The starting design is a nanobody set against a collagen-like protein from Clostridium.

Target: MSFDNYCHHHHDHKPNKCFIPPKIQIPRQSGPMGPKGPKGDKGDPGIPGIPGGLLGFADFYNTTEQKLDHNKPIAFANKGISGGKPIVPNAAYTIFTLQKNAKYLVLFQISANGNTSIGLALNGTLIPSSVVTDTGNTDTIGFSIIETTATNYTLSVINNNNSNLNVKDEPSHLIFLQLA

Starting nanobody: QVQLQESGGGLVQAGGSLRLSCAASGNLSSIFPMGWYRQAPGKERELVASILKNGDALYADSVKGRFTISRDNAKNTVYLQMNSLKPEDTAVYYCAAYDLARLGSTSDNDDDANYWGQGTQVTVSS

The two are predicted to dock like this:
């Protein structure tokens, strides 16, 4: 509590001598007429500073061979470390329900044979900026910041090639970091 | 081929418990998620719980805290412990298994399990 509003509104009395030194003056400034917009009440607490962690996070990974036709989702049927607001897979671990109206950094690292074209889909619709193409037998790595809405909030990692995607039995990861 | 055999269904009073078992046989090398679905009369089949080889599990909201899924990989058997049963849990319960080697190339429905048991009836009387 500041000493300002100890000023008891009914009378012009000398400052209470509780803890205020006699030389501290709290003049009620008789300012011009006209409303200064009121100082708001004690404002809501400010938005907390960035906490020491993310709103949500999860690591899903694959360790078995998969052969996927065009436009089919990769399964990540092993759950690694997760925390915060949930990221909920379907029973096949091919479709991941995210929080609605949220923002995520999504990373994938896919171990596959041959040439690849791999992208993210929200509610089955490919996000073109998320598509990564690669040649040879190296990992295909991509990352995108995505935004979910009230109606687009399920995420999958899909084979965008017209030919089959051959996922190896070496580890592949799908990682979610909820930013907002 | 994989075969799934459920057991453990029956009649129980509300508040009671049942334990379902699903024994899997055949070539299980690429079977990863296994789980339980249920279908009440006039309703669509719904996921109840699923479990990965390492024991990580998913539950429908309607059963969280009451049902526990577990898996014995040595016996290739999945269990559903159902506690605090309610009349709305009355349904045919089906064991299901996902074959990751086939899932991406077998159908347009990416949610469908590749193998199903014949079902076991659970009836919860009030």
């Amino acid at each position: 509590m500041s000493f300002d509003n100890y000023c008891h509104h009914h009378h012009d009395h000398k400052p209470n001598k509780c803890f205020i030194p006699p030389k501290i003056q709290i003049p009620r400034q008789s300012g011009p007429m006209g409303p200064k917009g009121p100082k708001g009440d004690k404002g809501d607490p400010g938005i907390p500073g960035i906490p020491g962690g993310l709103l949500g996070f999860a690591d899903f990974y694959n360790t078995t061979e998969q052969k996927l036709d065009h436009n089919k989702p990769i399964a990540f049927a092993n759950k690694g470390i997760s925390g915060g607001k949930p990221i909920v897979p379907n029973a096949a671990y091919t479709i991941f329900t995210l929080q609605k109206n949220a923002k995520y950094l999504v990373l994938f690292q896919i171990s596959a044979n041959g040439n690849t074209s791999i992208g993210l889909a929200l509610n089955g619709t490919l996000i073109p900026s998320s598509v990564v193409t690669d040649t040879g037998n190296t990992d295909t790595i991509g990352f995108s910041i995505i935004e979910t809405t009230a109606t687009n909030y399920t995420l999958s990692v899909i084979n965008n090639n017209n030919s089959n995607l051959n996922v190896k039995d070496e580890p592949s990861h799908l990682i979610f970091l909820q930013l907002a | 081929q994989v075969q799934l055999q459920e057991s453990g269904g029956g009649l129980v009073q509300a508040g009671g418990s049942l334990r379902l078992s699903c024994a899997a046989s055949g070539n299980l090398s690429s079977i990863f998620p296994m789980g339980w679905y249920r279908q009440a009369p006039g309703k669509e089949r719904e996921l109840v719980a699923s479990i990965l080889k390492n024991g990580d599990a998913l539950y429908a909201d309607s059963v969280k805290g009451r049902f526990t899924i577990s898996r014995d990989n040595a016996k290739n058997t999945v269990y559903l412990q159902m506690n605090s049963l309610k009349p709305e849990d009355t349904a045919v319960y089906y064991c299901a298994a996902y074959d990751l080697a086939r899932l991406g190339s077998t159908s347009d429905n990416d949610d469908d399990a590749n193998y199903w048991g014949q079902g076991t009836q659970v009836t919860v009387s009030s």

Numbering runs sequentially along each chain, with no antibody scheme. Every structure and outcome here is a model's prediction, unverified by experiment.

In CDR1, F32 and P33 rest on target T64 and A77. CDR2's L52 and L58 flank target Y93, while framework L47 and CDR3's Y98 meet target A91. Further along, CDR3 reaches target D69, K72, P73 and N90.

## Variant 1

G104A/S105T/D111N moves predicted binding downward. G104 makes a backbone-to-backbone hydrogen bond with target D69, which alanine trades for packing on target K72. T105, like the serine, only grazes the surface. N111 loses the hydrogen bond to target N90, and P33 leaves target A77. Either lost bond could matter. The starting sequence remains the working design.

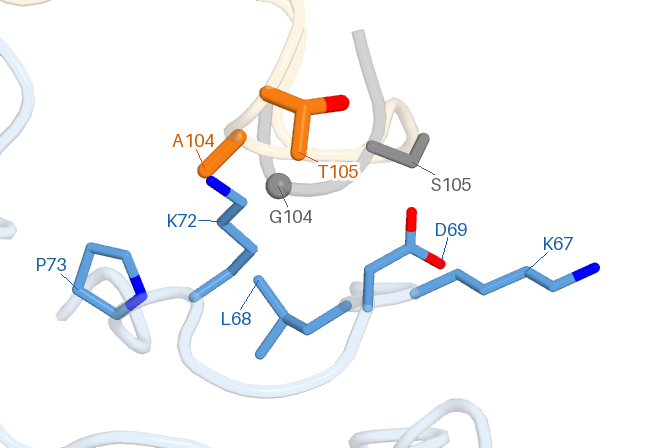
G104A and S105T near target D69 and K72, with old side chains gray, new ones orange and target residues blue. Throughout, dashed lines are the polar contacts of just the one model drawn; the text follows the consensus of the predictions, so the two can differ.

## Variant 2

Modeled here is S105K/T106S, which appears to enhance binding. Both CDR3 positions contributed little before. Now K105 forms a salt bridge with target D69, and S106 packs against that aspartate and hydrogen-bonds to it through backbone and side chain. L103 also gains target A92. A positive charge and a small hydroxyl plausibly suit the carboxylate, and both are carried forward.

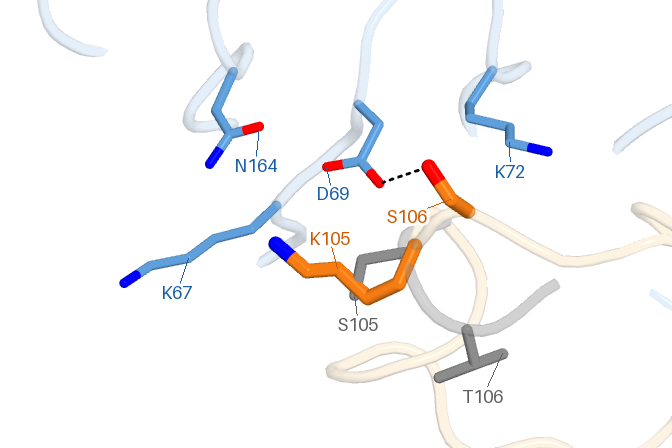
S105K and T106S beside target K67, D69 and K72.

## Variant 3

The binder bearing L52N/L58I/S107N is predicted to perform like the working design. N52 swaps leucine's packing on target A77 and N78 for hydrogen bonds to the A77 backbone and Y93, and neighboring N54 gains one to target N78. I58 still covers target P89 and Y93, while N107 merely brushes target K72. Polar contacts seem to replace greasy ones evenly, and nothing is kept.

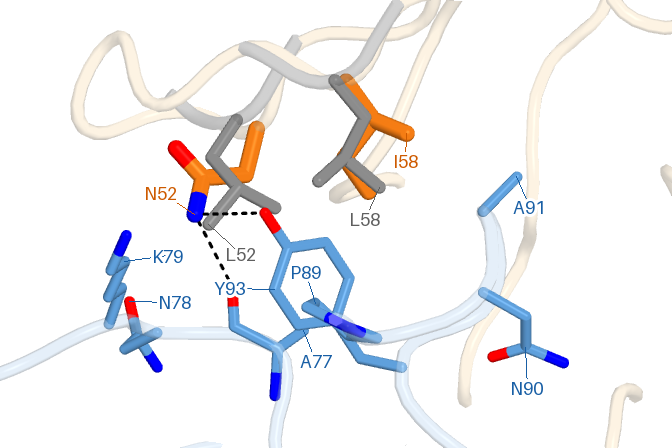
L52N and L58I around target A77, P89 and Y93.

## Variant 4

For L52I/Y98K/D110N, predicted binding falls sharply. I52 retains target A77 and Y93, but K98 largely gives up the ring's packing on target A91 and A92, a poor setting for a charge. Neutral N110 loses the salt bridge that D110 now makes with target K72, and the packing on P73. The pose shifts and CDR1 loses contacts, so the set is dropped.

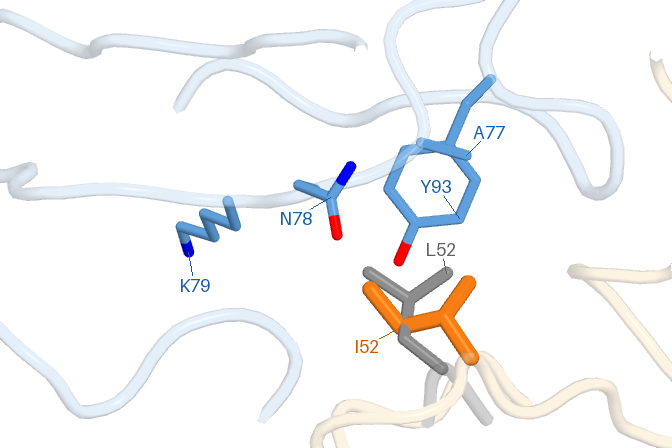
L52I near target A77, N78 and Y93.

## Variant 5

P33V/L52T/D108Y appears to strengthen binding in the model. V33 leaves target A77 and lies lightly near A91 and Y93. The smaller T52 keeps only target Y93, and N54 again bonds to target N78. Previously unengaged, position 108 makes a backbone hydrogen bond to target K72. F32 trades target T64 for A92, L100 trades A77 for Q66, and L103 leaves A92. The gain may reflect this general resettling, and all three mutations are kept.

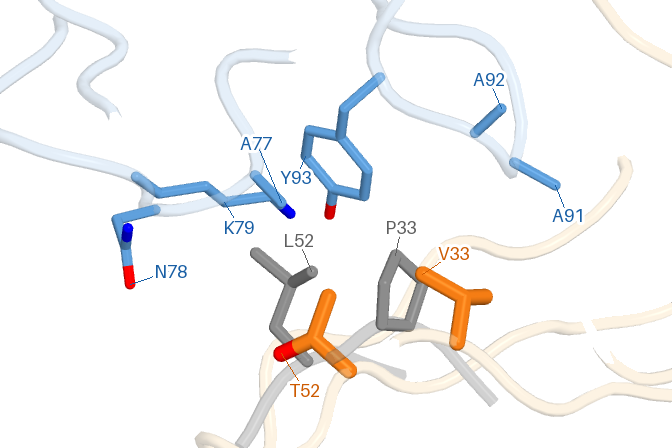
L52T and P33V near target A77, A91 and Y93.

## Variant 6

With Y98W/Y108W, the binder is predicted to underperform the working design. The tryptophans preserve the tyrosines' contacts, but the pose shifts. D110 loses its bonds to target K72 and T94, and D111 comes off target I95. The extra bulk probably displaces CDR3, so the tyrosines stay.

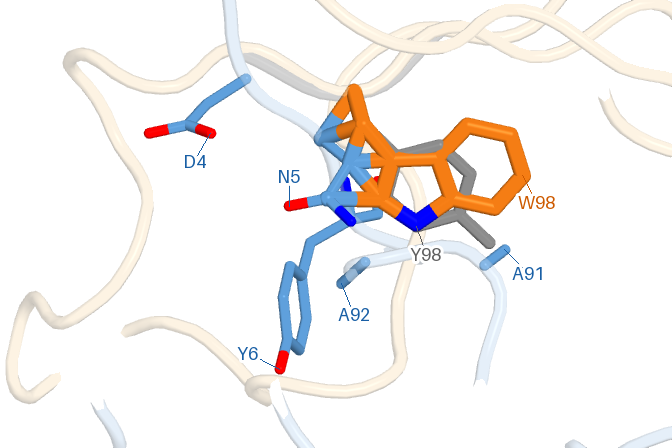
Y98W by target A91 and A92, with the old binder laid onto the new pose.

## Variant 7

F32P/V33S/L58P sends predicted binding steeply down, and the model finds no reliable pose. The mutations remove the phenyl ring from target A75, A77 and A92, make position 33 polar, and take the leucine off target P89 and Y93. Lost hydrophobic cover or backbone strain from proline could be responsible. None is kept.

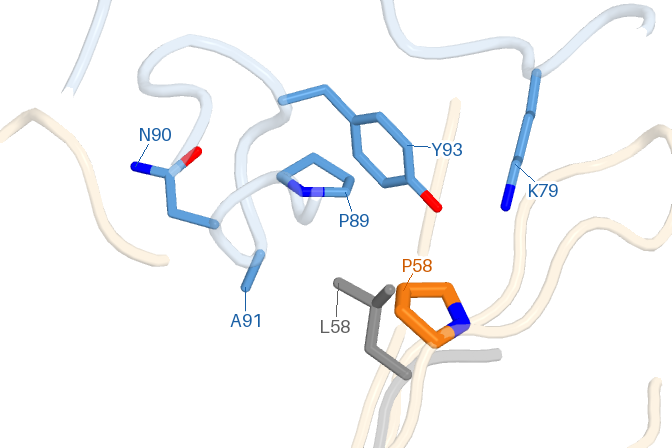
L58P near target P89 and Y93.

## Variant 8

Modeling S50L/Y98Q/G104N suggests severely impaired binding, again without a dependable placement. Leucine adds bulk where S50 skims target A91, glutamine removes the ring over target A91 and A92, and asparagine may constrain the glycine backbone that bonds to target D69. Their effects cannot be separated, and the working design stands.

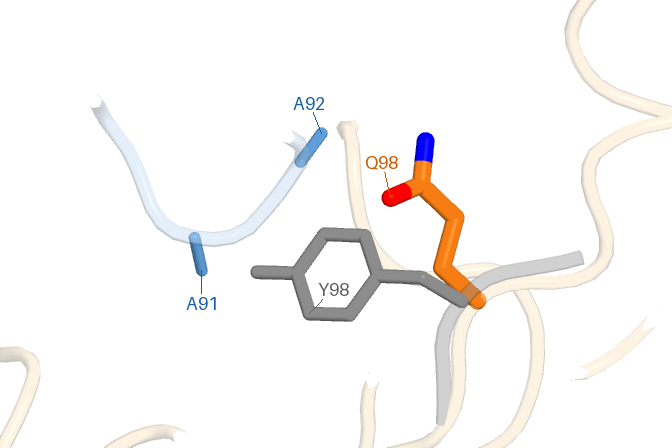
Y98Q by target A91 and A92, with the variant laid onto the earlier design's pose.

## Variant 9

The D56G/K105L binder falls far short of the working design in prediction. CDR2's D56 packs on target K79, and glycine abandons that contact. K105, by now making a backbone hydrogen bond to target K72, becomes a leucine that scarcely meets D69 or K72. Both mutations remove a charge near an opposite one on the target, a likely cost, and both are discarded.

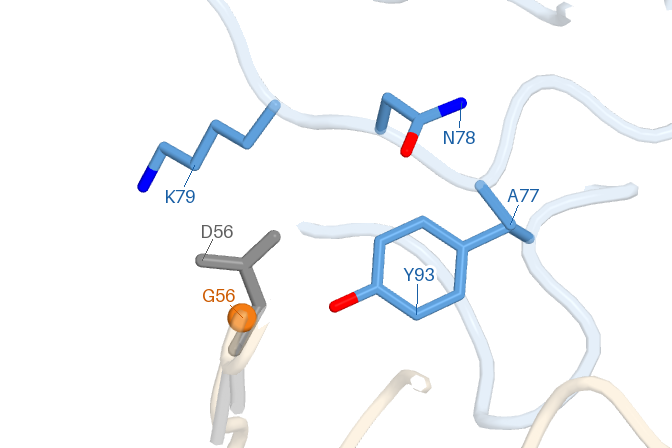
D56G near target K79 and Y93.

## Variant 10

For V33P/K105S/S106T, which restores three starting residues, predicted binding goes down. P33 sits as loosely as valine, but S105 loses the bond to target K72 and T106 loses the hold on target D69. The pose shifts, and F32, L100 and D110 each give up contact. This fits the value of K105/S106 as a pair, and the reversions are dropped.

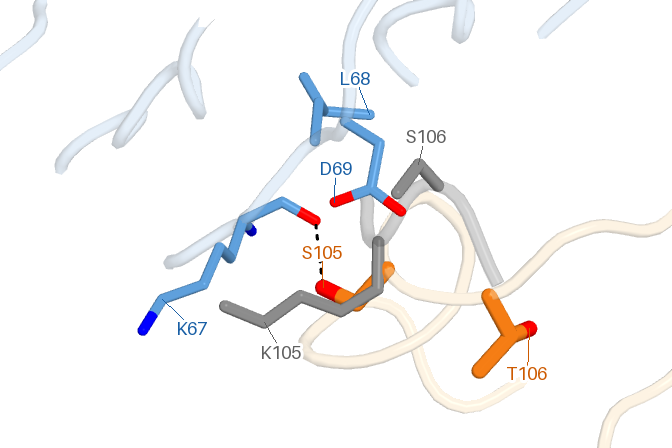
S106T and K105S beside target K67 and D69, with the old binder laid onto the new pose.

## Variant 11

In the model, Y98F/R102L/N114H appears to improve binding. F98 covers target A91 and A92 as tyrosine did, suggesting the hydroxyl is dispensable. Positions 102 and 114 make no lasting target contact before or after, but L103 now packs on target A92 and T94. The benefit may be indirect, since the mutated residues' own contacts do not explain it. All three are carried forward.

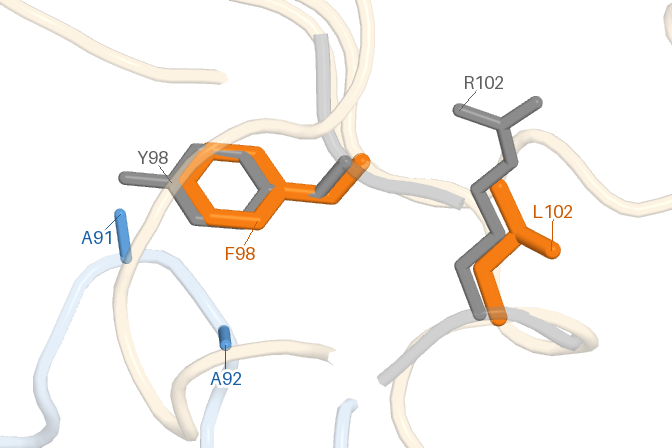
Y98F and R102L, with target A91 and A92.

## Variant 12

The binder carrying G104K/S106N/D110M is expected to do much worse than the working design. K104 still touches target D69, but its backbone bond moves to target K67. N106 leaves D69 for a backbone bond to target K72, and M110 gives up target K72, P73 and T94. L103 and Y108 also lose their hold. CDR3's polar network seems to unravel, and the set is dropped.

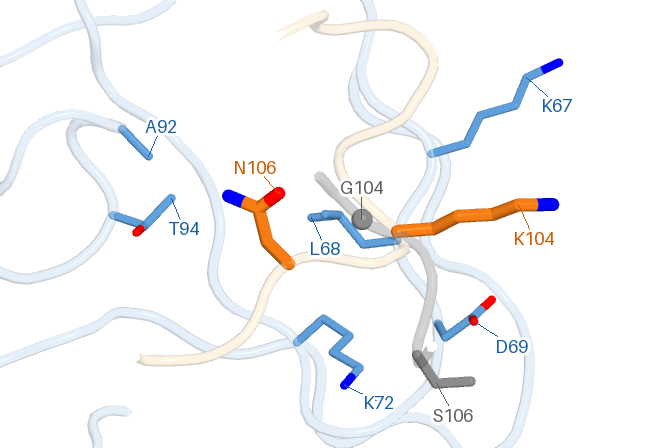
G104K and S106N near target K67, D69 and K72.

## Variant 13

V33P/N54D/S106T lowers predicted binding. P33 packs on target A91, and D54 trades the bond to target N78 for one to Y93 and packing on K79. The pose shifts, giving T52 and K53 new contacts but pulling F32 off target A77 and A92. T106 again fails to hold target D69, perhaps hindered by its extra methyl. Nothing is kept.

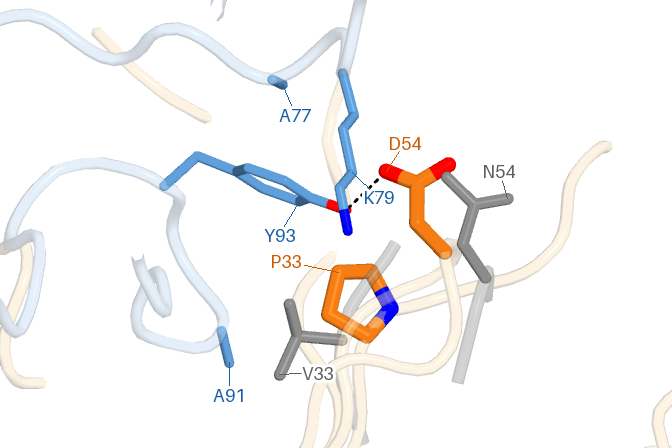
N54D and V33P near target K79, A91 and Y93, with the old binder laid onto the new pose.

## Variant 14

Modeled together, L58Y/G104V/D110N appear to impair binding heavily, leaving no trustworthy pose. Tyrosine may crowd target P89 and Y93, branched valine may distort the backbone at target D69, and asparagine cannot form the salt bridge to target K72. The working design is unchanged.

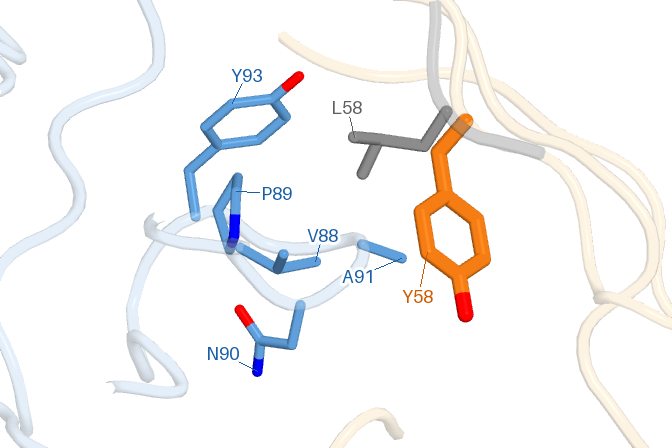
L58Y near target P89 and Y93.

## Variant 15

The F98L/L100K binder ranks far below the working design in prediction. L98 keeps target A92 but loses A91. K100 replaces packing on target T64 and Q66 with hydrogen bonds to T64 and the E65 backbone. Meanwhile D110 loses target K72 and P73, and L103 loses T94. The new bonds evidently fail to compensate, and neither mutation is kept.

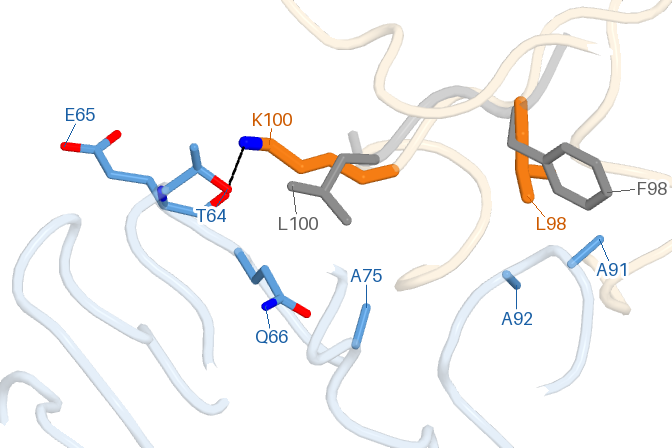
L100K and F98L near target T64, E65, A91 and A92.

## What this target wants

The best design is variant 11, which carries P33V/L52T/Y98F/R102L/S105K/T106S/D108Y/N114H. It is predicted to bind far better than the start, with a confidently modeled interface.

Final nanobody: QVQLQESGGGLVQAGGSLRLSCAASGNLSSIFVMGWYRQAPGKERELVASITKNGDALYADSVKGRFTISRDNAKNTVYLQMNSLKPEDTAVYYCAAFDLALLGKSSYNDDDAHYWGQGTQVTVSS

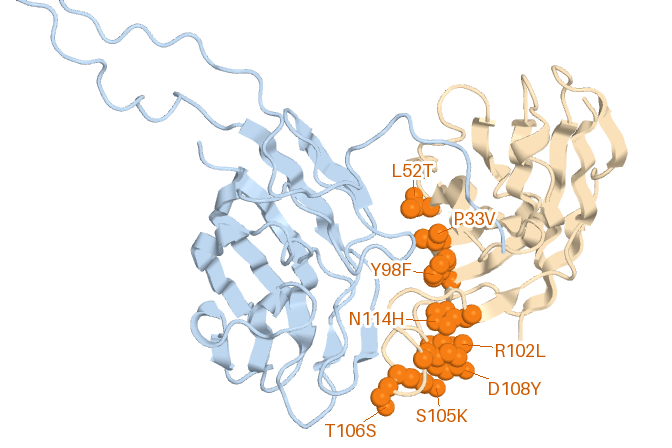
The final complex, with the target pale blue, the binder pale orange and side chains that differ from the start as orange spheres.

The predictions favor hydrophobic cover over the target's P89–T94 loop: a single aromatic ring at binder position 98, F32, L47 and L103 around it, and leucine or isoleucine at 58. Position 52 accepts a small polar residue, with N54 and D56 meeting target N78 and K79. L100 rests on target T64 and Q66.

At target D69 and K72 they favor polar contacts from CDR3: glycine at 104, lysine at 105, serine at 106, the backbone of Y108, and aspartate at 110.

They disfavor replacing G104 or D110, threonine at 106, tryptophan or a nonaromatic residue at 98, and proline or tyrosine at 58. Every variant combines mutations, so these preferences are inferences, firmest where the same pattern recurs.